# Nanobody design against a Sphingomonas DUF3806 domain-containing protein

Target sequence: MTIGGLMDSLDIQAQADEFVAYHQDVADVALDYSAASIAHVDALLATLHQQRTDPADVGDLVVGVASYVGEVIRRTLGGVWIDNGDAAASGSIFNPGMRVGSASIRPVDQVCKCIRNGAEDSLSAWYAALAQGAGERAEPSA

Starting nanobody, numbered sequentially rather than by an antibody scheme: DVQLVESGGGLVQPGGSLRLSCAASESIASILMLAWYRQGPGEQRELVAVIVGDRRTAYADSVKGRFTISRDNAKNMVYLLMSNLRPEDTAVYYCNRLNRGPWGQGTQVTVSS

In silico complex, binder last:
């Protein structure tokens, strides 16, 4: 079930922009949608992991990070947001999917895993694996 | 943990208006996304409106143009202004951070002729 266009892919781009605006003043950090910028959000998630944060207590932040990193993936690897309405997995949880090459991913799920498990599920490592599967379209100059 | 308490529900006639309030136990200024949900009888809870940061809003198609979400960070309040209410808007309304549980008691809105 989709939430009637409420959180569609166009909304996701706007949510990523709001996440950038919210965080641009905090750490003097360039959240410029580059692949390299993922390290900055990894640092945020590592802090939440060290604090033993339950991802369910920061769902809005999870969506913000997921929207941002999903936009990095879309812009650098040619991914496509697929709002297939798989919110049915939780009914009240916004969790849009993406297709990247032959892979189907859910950035919200990956952000939650990173918060729970830490560096072993870092977003940087995840991005690198996706980039290998996507091939040359992920060139840094893009 | 931020506690969020809904109020302002009641019985209204079709076409009427109502403003729901949500009072937070601590500052909401750092909360990126706040939302209103509703759950009708026998239905799943559905997302109705979201406010992202201080000014960006999004709405379910069923309420777009009739409902307005807003926040007042100085008062630690979230609001839902509902106008042109219809019987299908009858539900318990909940306020929360986006994608967060657990839920409060909610506030009942009943639209009945």
């Amino acid at each position: 079930m989709t939430i009637g266009g409420l959180m569609d892919s166009l909304d996701i781009q706007a949510q990523a922009d709001e996440f950038v605006a919210y965080h641009q003043d905090v750490a003097d950090v360039a959240l410029d949608y580059s692949a390299a910028s993922i390290a900055h959000v990894d640092a945020l998630l590592a802090t939440l992991h060290q604090q033993r944060t339950d991802p369910a207590d920061v769902g809005d932040l999870v969506v913000g990070v997921a929207s941002y990193v999903g936009e990095v993936i879309r812009r650098t690897l040619g991914g496509v947001w697929i709002d297939n309405g798989d919110a049915a997995a939780s009914g009240s949880i916004f969790n849009p999917g993406m297709r990247v090459g032959s892979a189907s991913i859910r950035p919200v799920d990956q952000v939650c895993k990173c918060i729970r498990n830490g560096a072993e599920d870092s977003l940087s490592a995840w991005y690198a694996a996706l980039a290998q599967g996507a091939g040359e379209r992920a060139e840094p100059s893009a | 943990d931020v506690q969020l308490v809904e109020s302002g529900g009641g019985l209204v006639q079709p076409g009427g208006s109502l403003r729901l309030s949500c009072a937070a136990s601590e500052s909401i200024a750092s909360i990126l996304m706040l939302a209103w949900y509703r759950q009708g009888p026998g239905e799943q809870r559905e997302l109705v409106a979201v406010i992202v940061g201080d000014r960006r809003t999004a709405y379910a198609d069923s309420v777009k143009g009739r409902f307005t979400i807003s926040r007042d960070n100085a008062k630690n309040m979230v609001y839902l202004l509902m106008s042109n209410l219809r019987p299908e808007d009858t539900a318990v309304y909940y306020c929360n951070r986006l994608n967060r549980g657990p839920w409060g008691q909610g506030t009942q809105v009943t639209v009945s002729s």

Every structure and binding effect described here is predicted by computation, not measured.

## Trial 1

With the starting nanobody as the template, what does A29->S/L32->F do in CDR1?

Result: The calculation favors the pair, which becomes the template. Binder F32 keeps leucine's contacts with target F19, Y22 and D60 and also reaches E18, H23 and G64, while the backbone of S29 hydrogen-bonds to target Y22. The larger ring plausibly fills this partly aromatic surface better, though neither substitution is tested alone.

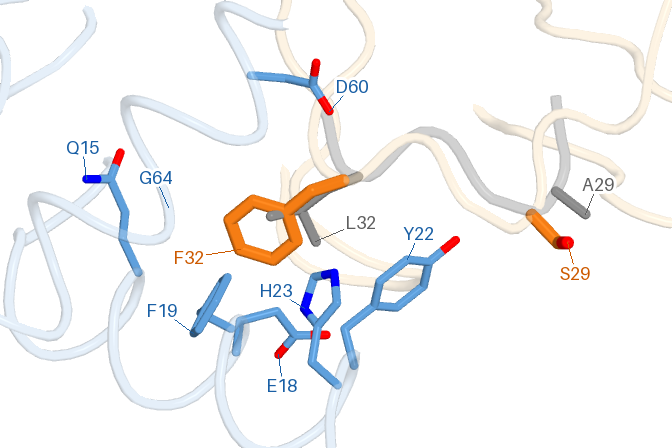
Binder A29->S/L32->F near target F19, Y22 and H23, with old side chains gray, new ones orange and target residues blue. Only one of the repeated predictions is pictured each time, with dashes for its possible hydrogen bonds; the description keeps to bonds found in a majority of the models.

## Trial 2

What happens with S29->A/F32->L/V52->I, which restores the original CDR1 and alters CDR2?

Result: This variant is strongly disfavored, and no reliable pose emerges. It differs from the starting nanobody only at position 52, where valine rests against target E18, so isoleucine may be too bulky there.

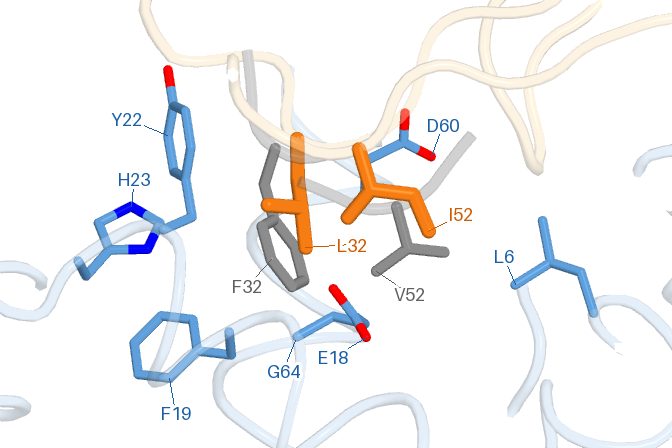
Binder F32->L/V52->I near target E18, F19 and Y22.

## Trial 3

How does R55->S in CDR2 fare?

Result: The calculation strongly disfavors it. Binder R55 forms a salt bridge with target E18, whereas the short, neutral serine makes no lasting contact. Binder R97 also loses its packing against target V58 and D60, suggesting that the effect spreads beyond the missing charge pair.

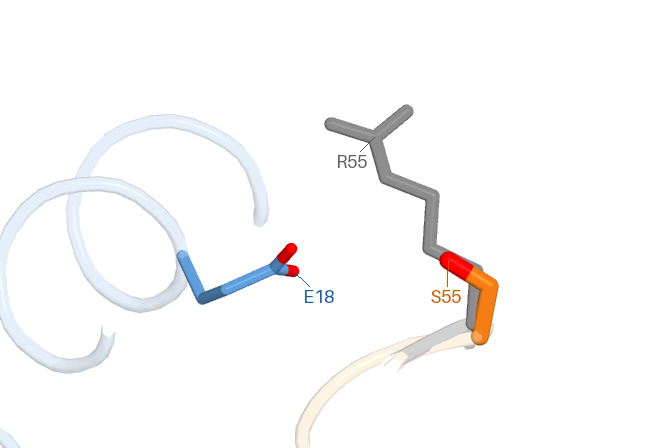
Binder R55->S beside target E18.

## Trial 4

What follows from V52->N/T57->A in CDR2 together with L98->V in CDR3?

Result: The combination is heavily disfavored. Binder N52 only grazes target E18, where valine packs, and V98 holds on to target D60 but loses V63. Position 57 makes no steady contact either way. Reduced packing is a likely cause, but the blame cannot be divided.

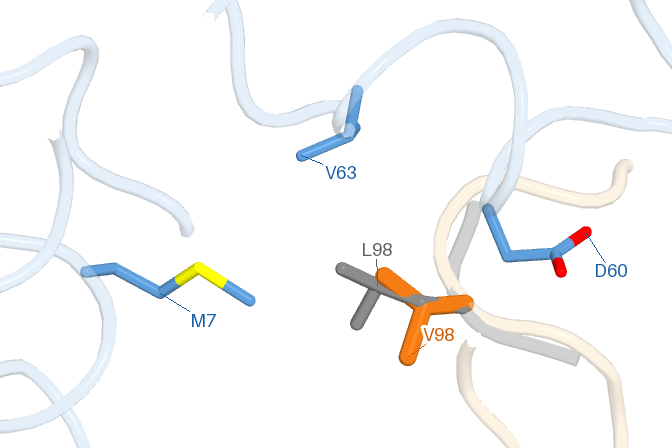
Binder L98->V near target M7, D60 and V63.

## Trial 5

How does the calculation judge D54->K/L98->Y/N99->A, spanning CDR2 and CDR3?

Result: It favors the set, which is carried forward. At binder position 54, lysine replaces a negative charge and forms a salt bridge with target D25, while its backbone bonds to E18. Binder Y98 extends leucine's packing to target M7, G59 and I93 and hydrogen-bonds to the backbone of S92 and F94. It thus takes over much of the surface held by binder N99, whose replacement rests against target D57.

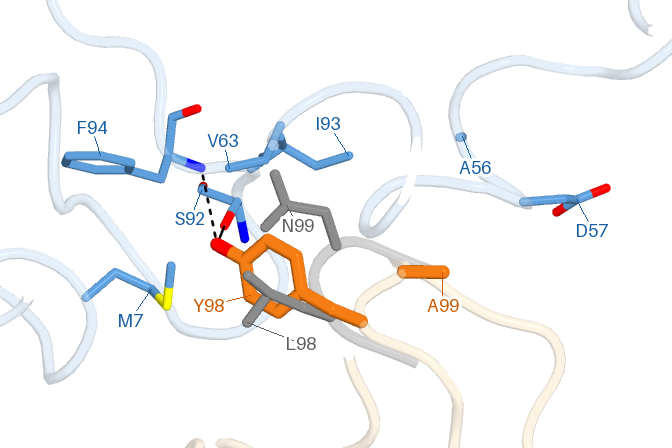
Binder L98->Y/N99->A near target M7, D57, S92 and F94.

## Trial 6

What does the single reversal Y98->L do?

Result: It is disfavored by the calculation, so the template keeps tyrosine. Leucine stays with target G59 and D60 but gives up M7, V63, I93 and the bonds to S92 and F94. This isolates a contribution from binder Y98, probably owed to its reach and hydrogen bonding.

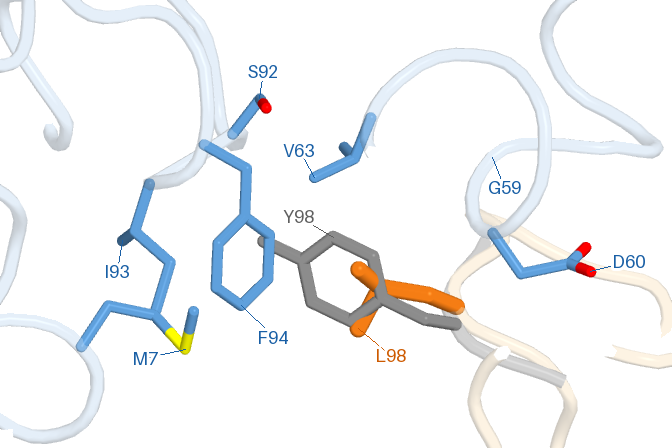
Binder Y98->L near target M7, V63, I93 and F94.

## Trial 7

What comes of F32->I/G53->T/R97->Q, with a substitution in each CDR?

Result: Strongly disfavored, the variant yields no dependable pose. It removes the binder's ring from target F19 and Y22, adds bulk near E18, and neutralizes the arginine that pairs with target D60. Any of these could be responsible.

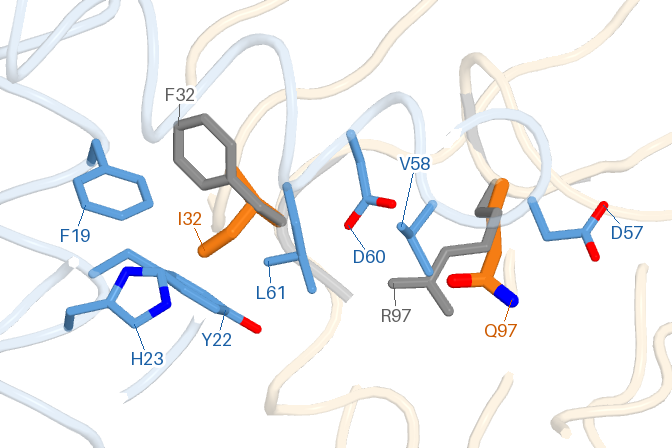
Binder F32->I/R97->Q near target F19, Y22 and D60, with the variant laid onto the template's pose.

## Trial 8

How does I31->V/R56->L, in CDR1 and CDR2, compare with the template?

Result: The pair is favored and joins the template. Binder R56 packs only against target A14, while leucine settles among L10, A14, Q15 and E18. A nonpolar side chain appears to suit this patch. Position 31 merely brushes target Y22 and D60 before and after, making L56 the likelier contributor, although it is not isolated.

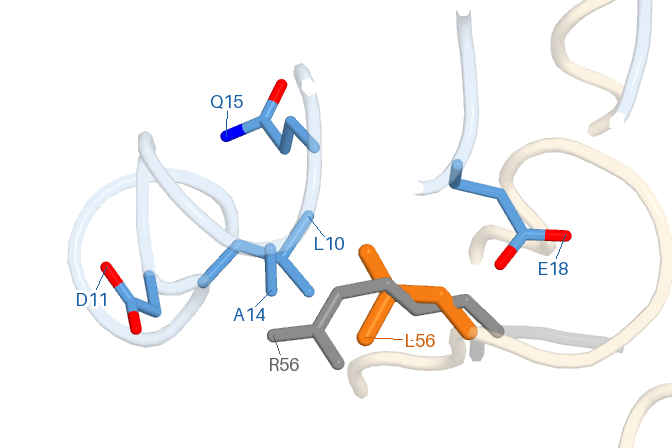
Binder R56->L near target L10, A14, Q15 and E18.

## Trial 9

What is the effect of L56->K/A58->G in CDR2?

Result: The calculation disfavors it by a wide margin. Of leucine's partners, binder K56 retains only target E18. Removing the methyl group at binder position 58 also gives up packing on target L6 and L10. Both substitutions withdraw nonpolar contact from the same region, which may explain the loss.

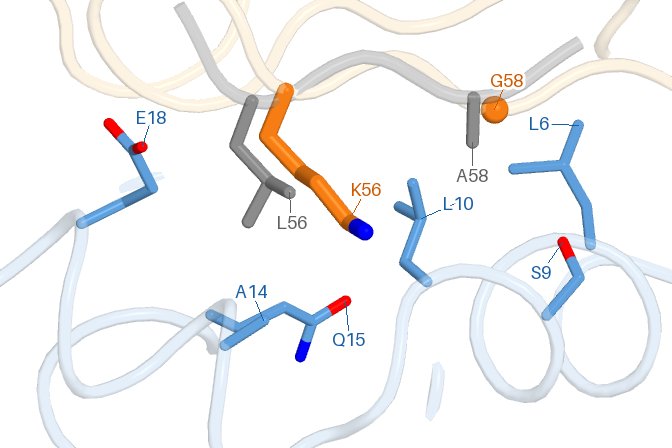
Binder L56->K/A58->G near target L6, L10, A14 and E18.

## Trial 10

Where does G53->N/R97->D, in CDR2 and CDR3, lead?

Result: It is strongly disfavored, with no trustworthy pose. Aspartate replaces the binder's salt bridge to target D60 with a like charge, which should repel. Asparagine may also crowd the spot near target E18 and Y22 that glycine only skims.

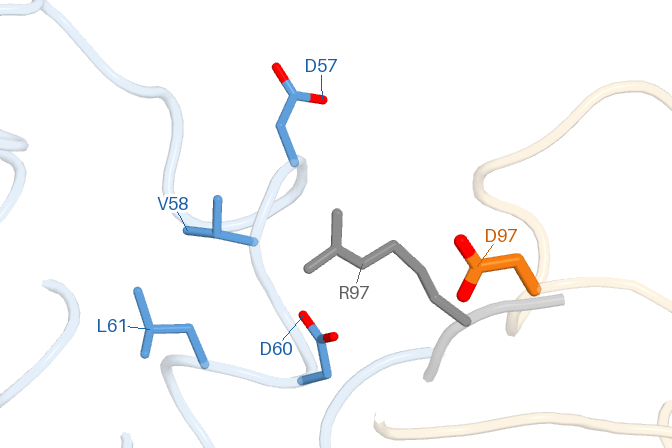
Binder R97->D near target D57 and D60.

## Trial 11

What does Y98->V do in CDR3?

Result: Valine is heavily disfavored by the calculation. It preserves the backbone bonds to target G59 and D60 and packs on I93 and F94, but loses M7, V63 and the hydrogen bond to F94. Backbone pairing alone seems unable to make up for a short side chain.

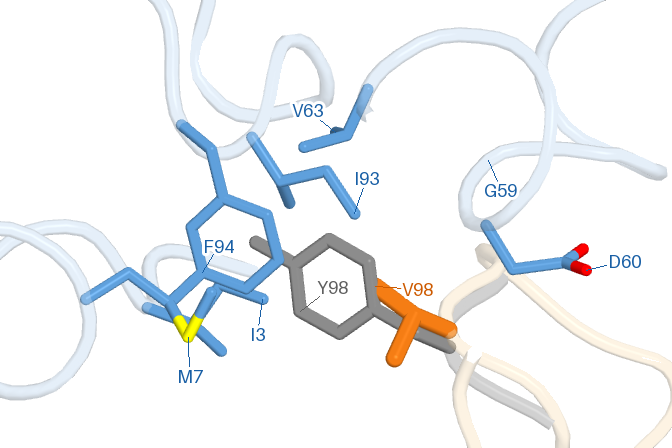
Binder Y98->V near target M7, V63, I93 and F94.

## Trial 12

How does S30->I/T57->H, in CDR1 and CDR2, fare?

Result: The calculation is essentially indifferent, and the template stands. Binder position 30 trades a glancing contact with target Y22 for equally faint ones with D60 and L61, and position 57 still only grazes target L10. Both side chains seem too peripheral to matter much.

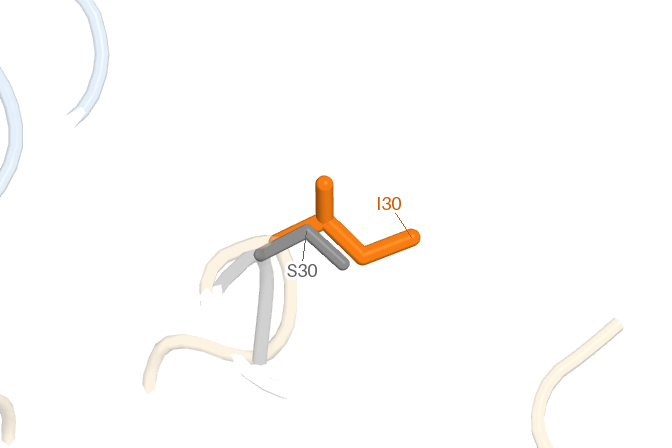
Binder S30->I, with no target residue close enough to be drawn.

## Trial 13

What happens with F32->I/R97->A, in CDR1 and CDR3?

Result: The pair is strongly disfavored and gives no credible pose. The binder loses both its ring against target F19 and Y22 and its salt bridge to D60. Since G53 is untouched, these losses suffice without it, though their separate costs remain unknown.

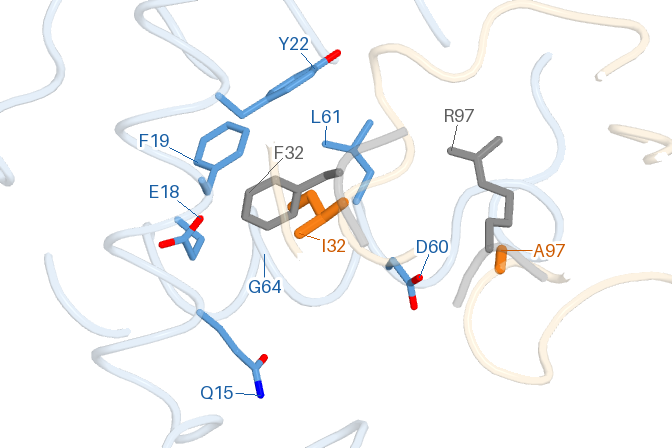
Binder F32->I/R97->A near target F19, Y22 and D60.

## Trial 14

What follows from Y59->L in CDR2 with Y98->F in CDR3?

Result: The calculation disfavors the change. Binder F98 keeps most of tyrosine's packing but, lacking the hydroxyl, loses the bond to the backbone of target F94. Binder position 59 hardly meets target L6 in either form. The hydroxyl is therefore the likelier explanation, though Y59->L may contribute.

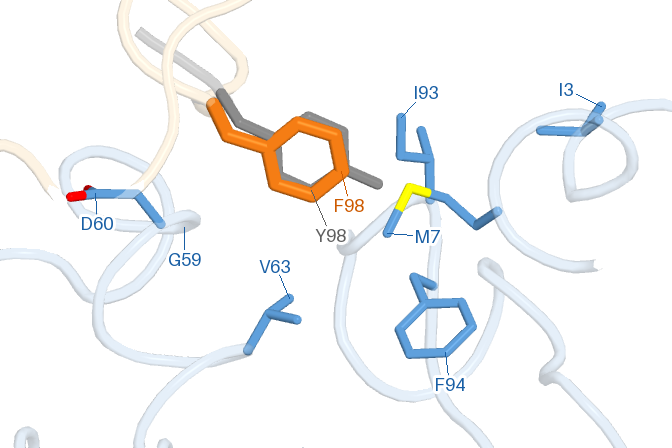
Binder Y98->F near target M7, V63 and F94.

## Trial 15

How is I28->M/F32->Q/M33->G, all in CDR1, judged?

Result: It is sharply disfavored. Binder Q32 still meets target F19 and D60 but leaves E18, Y22, H23 and G64, and G33 lacks methionine's packing on M7, D60 and V63. The pose shifts, and a new backbone bond from binder M28 to target Y22 apparently cannot offset the lost hydrophobic bulk.

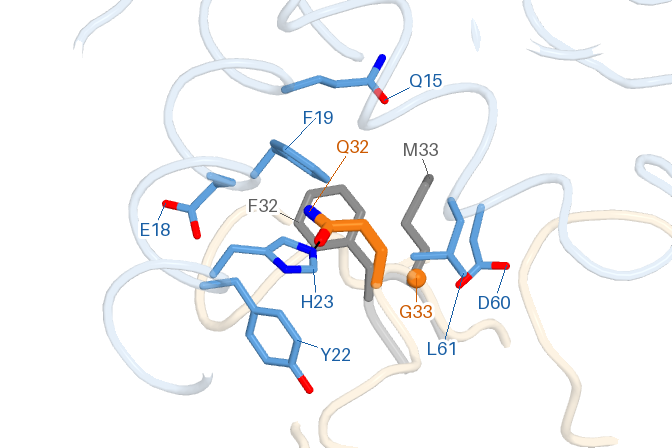
Binder F32->Q/M33->G near target F19, Y22 and D60.

## Trial 16

What does S29->R do in CDR1?

Result: Arginine is favored by the calculation and is kept. The serine's backbone bonds to target Y22, whereas R29 reaches target D25, packing against it, bonding to its backbone and forming a salt bridge. Binder S30 now supplies a backbone bond to Y22, while K54 and R71 lose contact with that residue. A long, positive side chain seems well matched to this acidic spot.

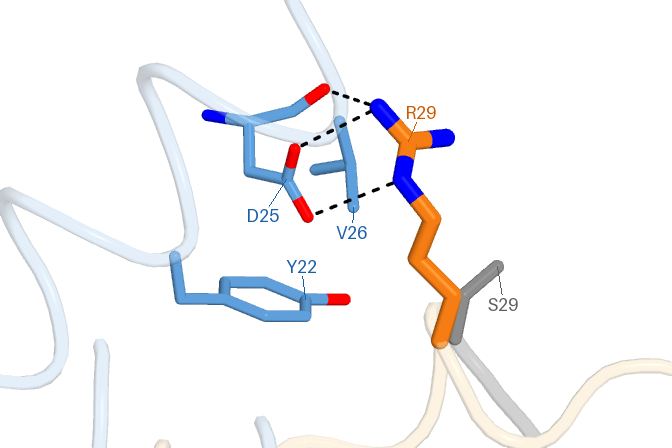
Binder S29->R near target Y22, D25 and V26.

## The final design

The best design overall carries A29->R/I31->V/L32->F/D54->K/R56->L/L98->Y/N99->A. The calculation strongly favors it over the start, and its predicted interface is confident.

Final sequence: DVQLVESGGGLVQPGGSLRLSCAASESIRSVFMLAWYRQGPGEQRELVAVIVGKRLTAYADSVKGRFTISRDNAKNMVYLLMSNLRPEDTAVYYCNRYARGPWGQGTQVTVSS

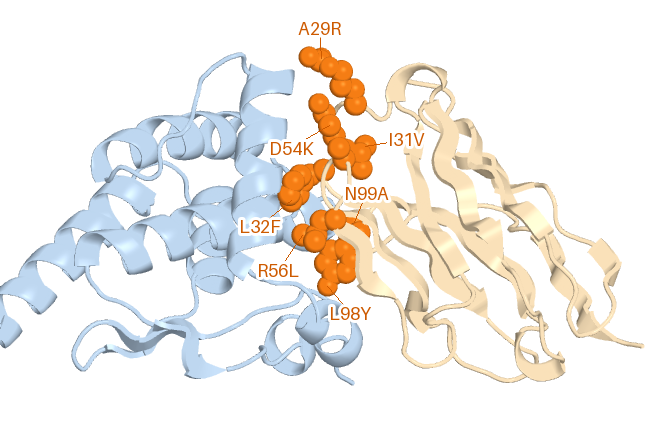
The final complex, with the target pale blue, the binder pale orange and side chains that differ from the start as orange spheres.

## What this target wants from a binder

The predictions favor a core of large aromatic and hydrophobic side chains. Binder F32 lies against target F19 and Y22, and M33 against M7 and V63. Binder Y98 also covers M7 and V63 while bonding to the backbone of S92 and F94, and it outperforms both leucine and valine. Nonpolar binder L47, V50, L56 and A58 cover the patch around target L6, L10 and A14.

Around this core, the predictions favor positive charge facing the target's acidic residues: binder R29 with D25, R97 with D60, and R100 with D54 and D57. Binder R55 is preferred to serine, although its salt bridge to E18 is not evident in the final model. Charge is not useful everywhere, since the variants compared at binder position 56 favor leucine over arginine or lysine.

The predictions argue against shrinking binder Y98 or replacing V52 with isoleucine. Variants that strip bulk from F32 and M33, remove the charge of R97 or enlarge G53 also fare poorly, but these substitutions are only tested in combination.